# Designing a nanobody against very short patch repair endonuclease

The target is very short patch repair endonuclease from Lactobacillaceae: MAYEFKTDPRTSKRMSKVHSTEGKDEVIIRKILWKNGIHYRKNYKDLPGKPDIALTKYKVAVFIDGEFWHGYDWENYKKHIESNRDYWIPKIERNMKRDQEVNAKLKEMGWTVLRFWSKQVLKNPEYYAELIMVYTRSDE

The starting nanobody, numbered sequentially rather than by an antibody scheme, is: QLQLVESGGGLVQAGGSLRLSCTASGSADVMGWFRQGPGKEREFVAVIKVSDGAAYYVDSVKGRFTISRDNAKNTLYLQMNSLKSEDTAVYYCAAYSGTSNGYTYWGKGTRVTVSS

Predicted structure:
């Protein structure tokens, strides 16, 4: 039986906006890393979860998560989903569980996992870039 | 959930010194200090990697501020020397923990006022 998806115009517009914002967040961080001479791979498919940025020399995997897809403030936001709840709630909760499983697998492989919220990155990209670069530097 | 409690803020004359403390209720991978001056955005001050003590500073505080950590007390410090009026701000402790879903935790802040 085919699932009938009911689209709320506000939800469709919001999702388009979130996608566009996520692209900007990665670009800003990558530019800062580039200026600092840091080698990275983008959308690195050879690792669990396909990190948005991977510093293979340092075994650092970076995910920049869209708030909607990854359940930012989930207990509060979950209460305010008004349409297609039977579709969205299980889907977002599955993504959140998958995020935890990906983090655990990468840690077992010896990787450092950094996971940031997209809007927080956009608000203060220098902080998040410095947080990444902490793992590329030594005290000496 | 990681709890961060800052202390040590106050009023100090320009050229003076102040030491901020931040006690964490659990482990973190990276800790740091941020500040927000009157009418300004919150800005990065310093971060330290807990595992090896590597530290990084914003240029305006290099040579004047030192970030450090007491692992036994689970406490982060910021030693602020040669203070200037532009250092006036609310100072926030921040911690990043990969084990706790990888998000940043923030303290409530401690106020520093540098008078001329």
């Amino acid at each position: 039986m085919a699932y009938e998806f009911k689209t709320d115009p506000r939800t469709s517009k919001r999702m388009s906006k979130v996608h566009s914002t996520e692209g900007k967040d990665e670009v800003i961080i990558r530019k800062i890393l580039w200026k600092n001479g840091i080698h990275y791979r983008k959308n690195y498919k050879d690792l669990p979860g396909k990190p948005d940025i991977a510093l293979t020399k340092y075994k650092v995997a970076v995910f920049i998560d869209g708030e909607f897809w990854h359940g930012y403030d989930w207990e509060n936001y979950k209460k305010h989903i008004e349409s297609n709840r039977d579709y969205w709630i299980p889907k977002i909760e599955r993504n959140m569980k998958r995020d935890q499983e990906v983090n655990a697998k990468l840690k077992e492989m010896g990787w450092t996992v950094l996971r940031f919220w997209s809007k927080q990155v956009l608000k203060n990209p220098e902080y998040y870039a410095e947080l990444i670069m902490v793992y590329t530097r030594s005290d000496e | 959930q990681l709890q961060l409690v800052e202390s040590g803020g106050g009023l100090v004359q320009a050229g003076g010194s102040l030491r901020l403390s931040c006690t964490a209720s659990g482990s973190a991978d990276v800790m740091g200090w941020f500040r927000q001056g009157p009418g300004k955005e919150r800005e990065f001050v310093a971060v330290i990697k807990v595992s090896d003590g590597a530290a990084y500073y914003v240029d305006s505080v290099k040579g004047r501020f030192t970030i450090s950590r007491d692992n036994a007390k689970n406490t982060l410090y910021l030693q602020m020397n040669s203070l200037k009026s532009e250092d006036t701000a609310v100072y926030y402790c921040a911690a990043y923990s990969g084990t706790s879903n990888g998000y940043t935790y923030w303290g409530k802040g401690t106020r520093v006022t540098v008078s001329s």

All structures and effects on binding described here are computed, not measured.

## CDR1, CDR2 and the target's C-terminal helix

What happens when K49V and G53D are made together in the binder's CDR2? The pair is expected to reduce affinity, so the starting design remains the parent sequence. Binder Lys49 rests against Val134 and Tyr135 on the target's C-terminal helix, while binder Gly53 only grazes target Asp139. The variant cannot be placed reliably on the target. Valine may be too short to replace lysine's long stem, and the new aspartate may be repelled by Asp139, but this step cannot separate the two effects.

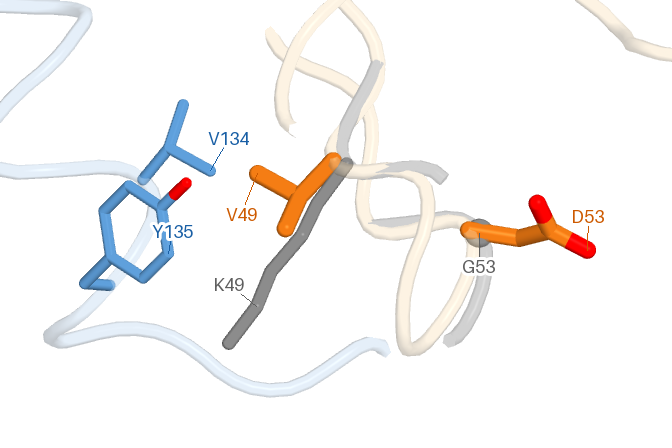
K49V and G53D are shown near target Val134 and Tyr135, with the variant laid onto the parent's pose, old side chains in gray, new ones in orange and target residues in blue. Each close-up shows one of several predicted models, with close polar atoms joined by dashes; the text goes by what most predictions agree on, which may be fewer bonds.

How does K49I fare when paired with D29F in CDR1? Predicted affinity is lower, and neither mutation is kept. Binder Asp29 has only a glancing contact with target Tyr135, the ring that binder Lys49 also leans on. With both replaced, no dependable binding arrangement emerges. Either mutation could be responsible, but a hydrophobic patch on the target evidently does not welcome every hydrophobic partner.

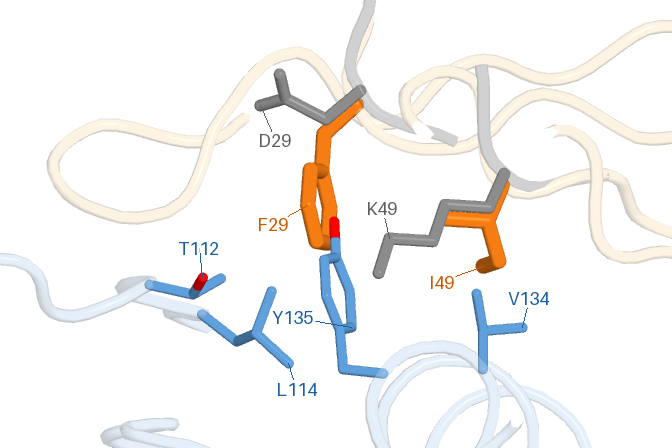
K49I and D29F are laid onto the parent's pose beside target Thr112, Leu114, Val134 and Tyr135.

What comes of combining A55G in CDR2 with T99I in CDR3? Predicted affinity is about the same, and the parent sequence stays. Glycine gives up the faint contact of binder Ala55 with target Asp139. Binder Thr99 brushes target Lys107, and isoleucine does little more, also skimming target Arg115. These contacts are marginal before and after, which probably explains the lack of effect.

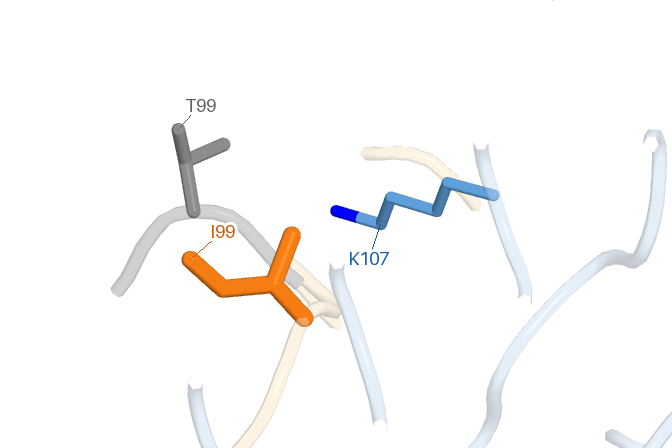
T99I appears near target Lys107, with the old binder laid onto the new pose.

## CDR3 and the target's strand

What does G98D do in CDR3? It is expected to hurt binding and is dropped. The backbone of binder Gly98 forms a hydrogen bond with Lys107, on a target helix near the strand, whereas the aspartate variant has no trustworthy pose. An acid near a lysine looks attractive, but a salt bridge needs suitable geometry. The carboxylate may instead lose surrounding water without finding a partner.

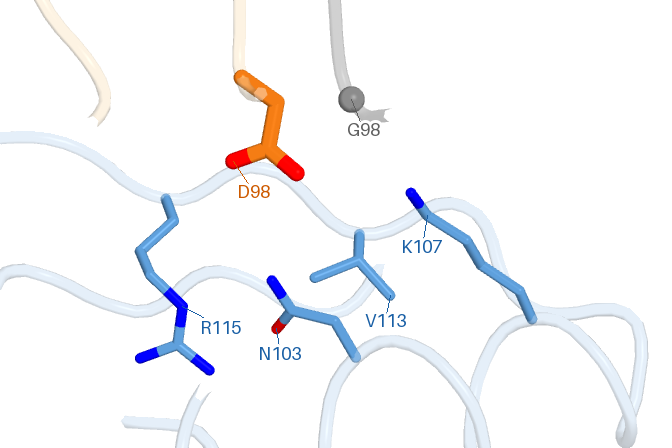
G98D is shown with target Asn103, Lys107, Val113 and Arg115.

What if two CDR3 tyrosines are replaced at once, through Y96H and Y103E? The modelled interface deteriorates, and the parent sequence is retained. Binder Tyr96 hydrogen-bonds to the target strand's backbone at Val113 and Arg115 and nestles among target Leu114, Phe116 and Leu131. Binder Tyr103 lies against target Arg115 and Trp117. The variant's placement is uncertain. A smaller histidine might not reproduce Tyr96's mix of packing and hydrogen bonding, though the charge added at position 103 could also be to blame.

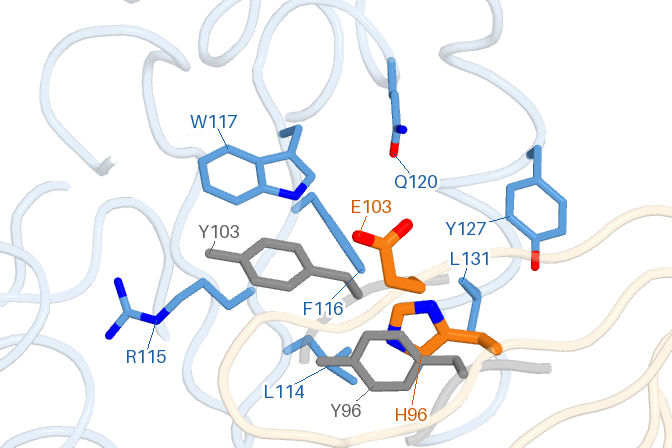
Y96H and Y103E are drawn with target residues including Leu114, Arg115, Phe116, Trp117 and Leu131.

And what about Y103N on its own? This mutation is expected to enhance affinity, and it enters the parent sequence. Where the tyrosine leans on target Arg115 and Trp117, binder Asn103 only just reaches Trp117, so the contacts do not explain the gain. The result does show that position 103 needs no aromatic ring, which points to Y96H or the glutamate itself as the trouble in the previous step.

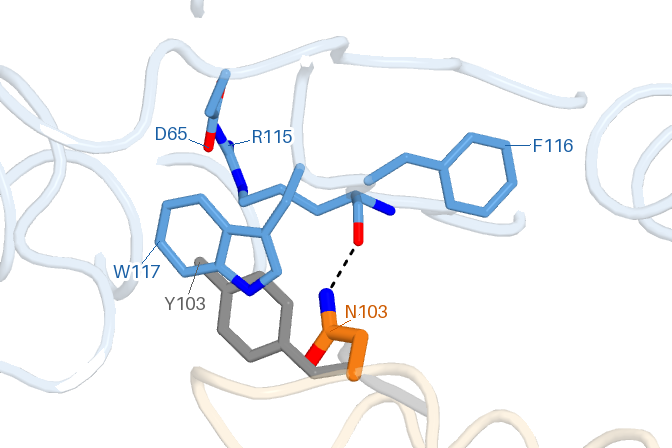
Y103N is shown beside target Asp65, Arg115, Phe116 and Trp117.

## The surface spanning helix and strand

How does the design respond to Y56N, at the edge of CDR2, together with G98Q? Predicted affinity is much higher, and both mutations are carried forward. Binder Tyr56 packs against Glu130 and Arg137 on the target helix, whereas Asn56 hydrogen-bonds to both. An amide can donate to a carboxylate and accept from an arginine, so it plausibly suits this charged spot.

Meanwhile, binder position 98 trades a light touch on target Lys107 for equally light ones on Val113 and Leu114, and binder framework residue Phe34 gains contact with target Asn124. Glycine is evidently not essential at 98, but this step alone cannot divide the credit.

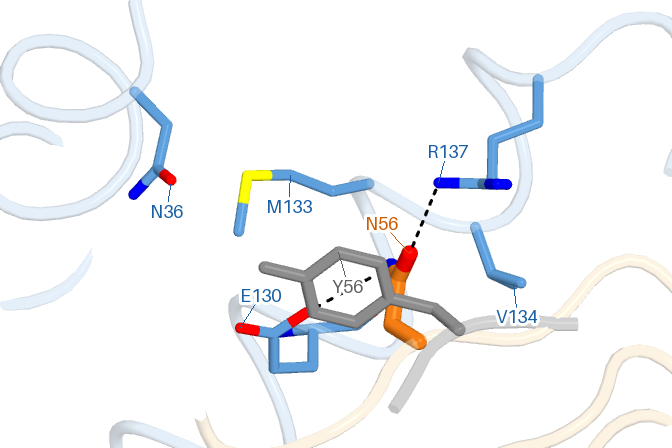
Y56N is shown among target Asn36, Glu130, Met133, Val134 and Arg137.

What follows from enlarging two hydrophobic side chains, with V30M in CDR1 and A54V in CDR2? The modelled interface deteriorates sharply, and both are discarded. Binder Met30 meets target Leu131 and Tyr135 just as valine does, and binder position 54 still lies against target Arg137. The losses appear elsewhere: binder Ala55 loses its backbone hydrogen bond to Arg137, and binder Trp106 parts from target Asn124. Extra bulk at either site may shift the whole nanobody.

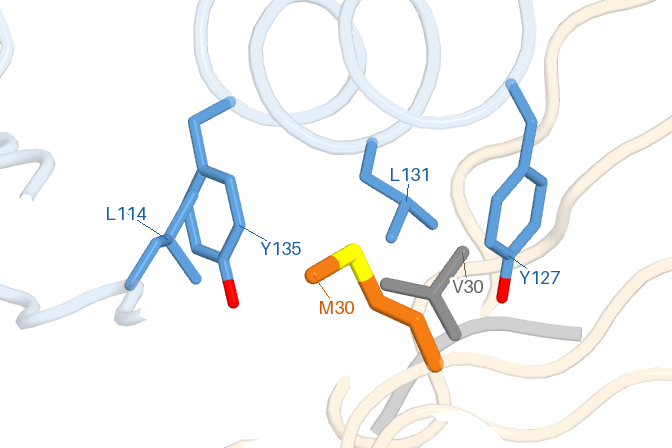
V30M is drawn with target Leu114, Tyr127, Leu131 and Tyr135.

What is the effect of the reversal N56Y combined with Y96D? Together they are expected to hurt badly, so the parent sequence stands. In the parent, binder Asn56 hydrogen-bonds to target Glu130 and Arg137, while binder Tyr96 bonds to the backbone of target Arg115 and touches Phe116 and Leu131. The variant finds no convincing fit. Aspartate seems a poor match for those hydrophobic neighbours, though removing the asparagine may also be costly.

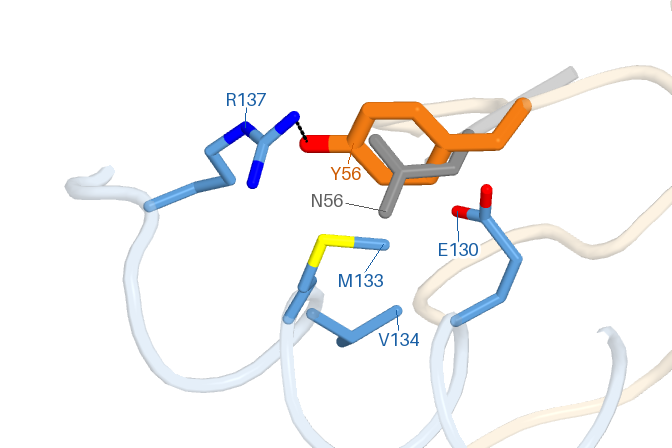
N56Y appears beside target Glu130, Met133, Val134 and Arg137.

Does K49M, made alone, change the picture? It is expected to reduce affinity greatly and is not adopted. Binder Lys49 lies along target Val134 and Tyr135, but the methionine variant cannot be positioned with confidence. Methionine is also long and flexible, so reach alone seems insufficient. Like valine and isoleucine, it lacks lysine's charged amino group, which suggests that this polar tip matters.

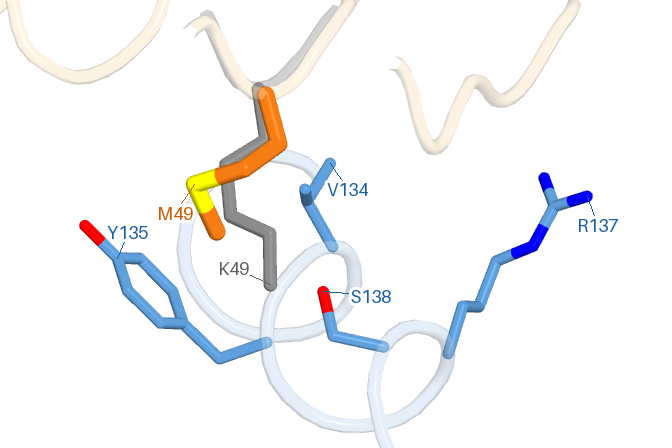
K49M is shown with target Val134, Tyr135, Arg137 and Ser138.

## The tip and base of CDR3, with CDR1

What do S100D and G102I do at the tip of CDR3? The modelled interface improves, and both join the parent sequence. Binder position 100 makes no lasting target contact as either serine or aspartate. Binder Gly102 only skims target Arg115 and Trp117, whereas Ile102 settles against Tyr72 and Asp73 in a target loop and hydrogen-bonds through its own backbone to Trp117.

Nearby, binder Asn101 gains hydrogen bonds to the target backbone at Gly71 and Asp73, and binder Gln98 closes onto target Val113. The contacts suggest that isoleucine adds packing and steadies CDR3, but neither mutation is tested alone.

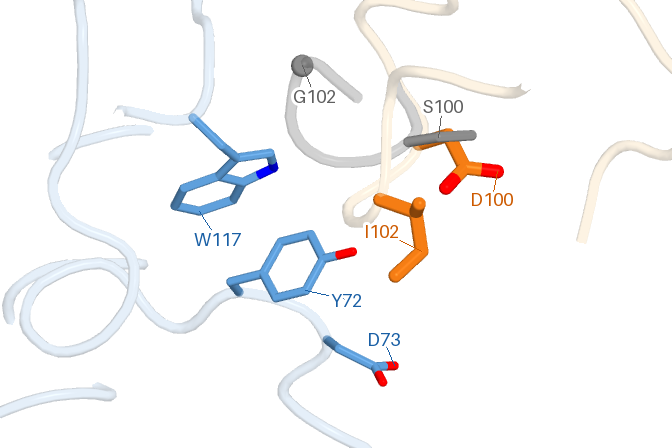
G102I and S100D are shown with target Tyr72, Asp73 and Trp117, the old binder laid onto the new pose.

Where do D29M in CDR1 and A94W at the base of CDR3 lead? Predicted affinity hardly moves, and the pair is left behind. Binder Trp94 keeps alanine's contact with target Tyr127 and extends to Leu131. Binder Met29 brushes target Thr112, Val113 and Leu114 as well as the Tyr135 that aspartate grazes.

Elsewhere, binder Asn101 rearranges its hydrogen bonds with the target loop and meets target Trp117, but binder Val47 and Gln98 lose their packing against target Glu130 and Val113, respectively. The gains and losses may simply cancel.

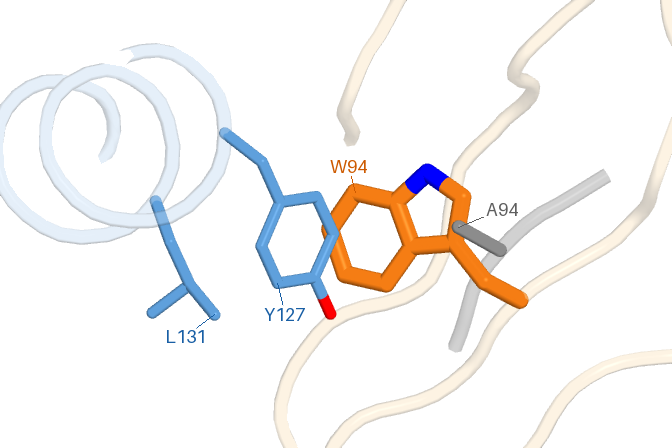
A94W is drawn beside target Tyr127 and Leu131.

How do V30W in CDR1 and I102H in CDR3 fare together? Predicted affinity is far lower, leaving the parent sequence unchanged. Binder Val30 fits against target Leu131 and Tyr135, and binder Ile102 engages target Tyr72, Asp73 and Trp117. The variant yields no reliable complex. Tryptophan may crowd the helix, in keeping with the result for the V30M pair, but histidine could equally unsettle the loop contact.

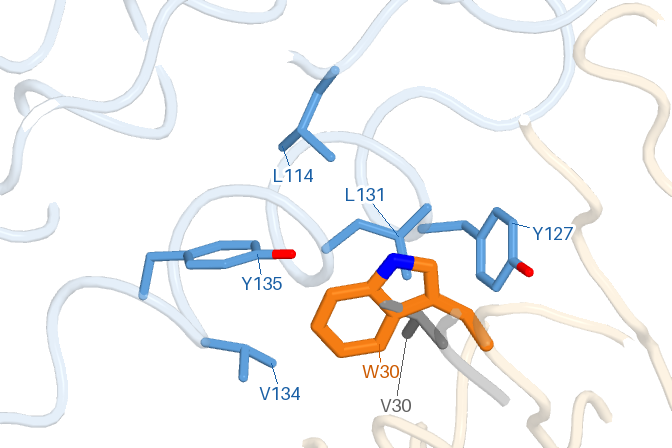
V30W is shown among target Leu114, Tyr127, Leu131, Val134 and Tyr135.

## The edge of CDR2 beside target Arg137

What happens when N56Y is the only mutation? It is expected to hurt severely, so asparagine stays. Binder Asn56 now rests on target Val134 and Arg137 and hydrogen-bonds to the arginine. Tyrosine touches both and adds target Met133, but forfeits that bond, while distant binder Asn101 loses a hydrogen bond to the backbone of target Trp74. This step isolates position 56 and suggests that a compact polar group is worth more here than broader packing.

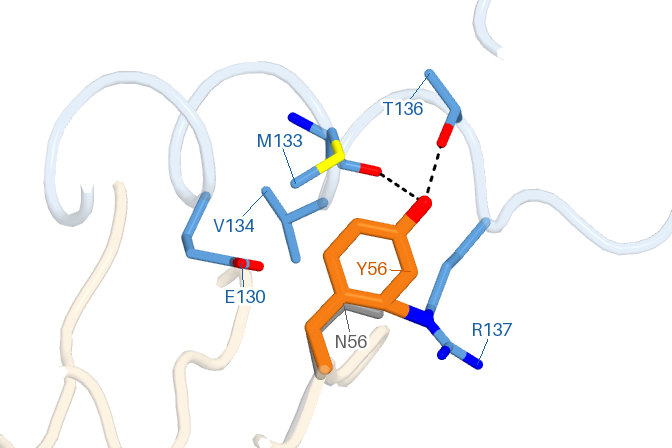
N56Y is drawn with target Glu130, Met133, Val134, Thr136 and Arg137.

What about A55R, one position earlier? Little change in affinity is expected, and the mutation is not kept. Binder Ala55 hydrogen-bonds through its backbone to target Arg137, whereas Arg55 merely grazes target Val134 and Arg137. That bond seems dispensable here, so its loss alone may not account for the earlier result with V30M and A54V.

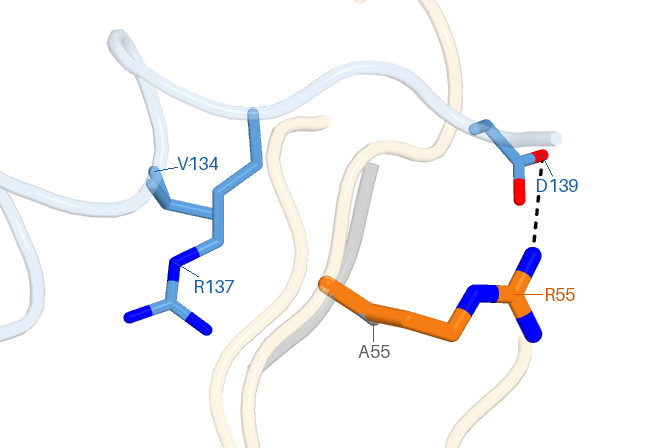
A55R appears near target Val134, Arg137 and Asp139.

## The whole interface

The best design carries Y56N, G98Q, S100D, G102I and Y103N. Its predicted affinity is far higher than that of the starting nanobody, and its interface is modelled with confidence.

Its sequence is: QLQLVESGGGLVQAGGSLRLSCTASGSADVMGWFRQGPGKEREFVAVIKVSDGAANYVDSVKGRFTISRDNAKNTLYLQMNSLKSEDTAVYYCAAYSQTDNINTYWGKGTRVTVSS

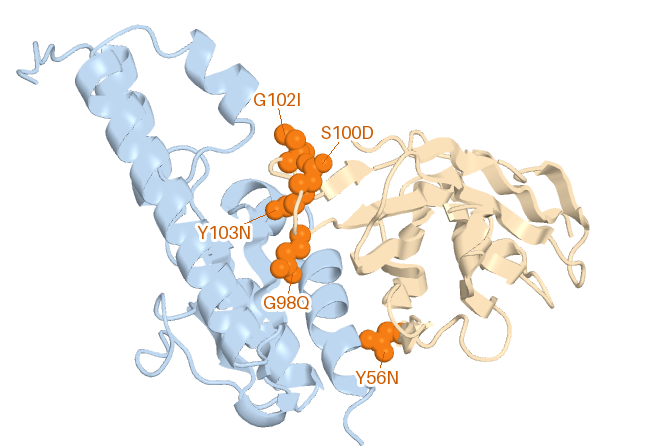
The final complex is shown with the target in pale blue, the binder in pale orange and the side chains that differ from the start as orange spheres.

Along the target's C-terminal helix, the predictions favor a modest hydrophobic side chain at binder position 30, a lysine at 49 and a small hydrogen-bonding amide at 56. The last two have the clearest support, from single mutations. In the final model, Lys49 both packs against the helix and hydrogen-bonds to target Ser138, while Asn56 bonds to target Arg137. Binder Phe34, Phe44 and Val47 also cover this helix, although no step varies them.

At the target's strand and loop, the favored CDR3 has Tyr96 combining aromatic packing with a hydrogen bond to the target backbone. Binder Asn101 and Asn103 also bond to that backbone, Ile102 supplies a hydrophobic surface against target Tyr72, and Thr104 bonds to target Gln120 and Tyr128.

The predictions argue against hydrophobic replacements for binder Lys49, tyrosine at 56 or 103, and aspartate at 98. Less firmly, because the evidence comes from paired mutations, they also disfavor extra bulk at 30 and histidine or aspartate in place of Tyr96.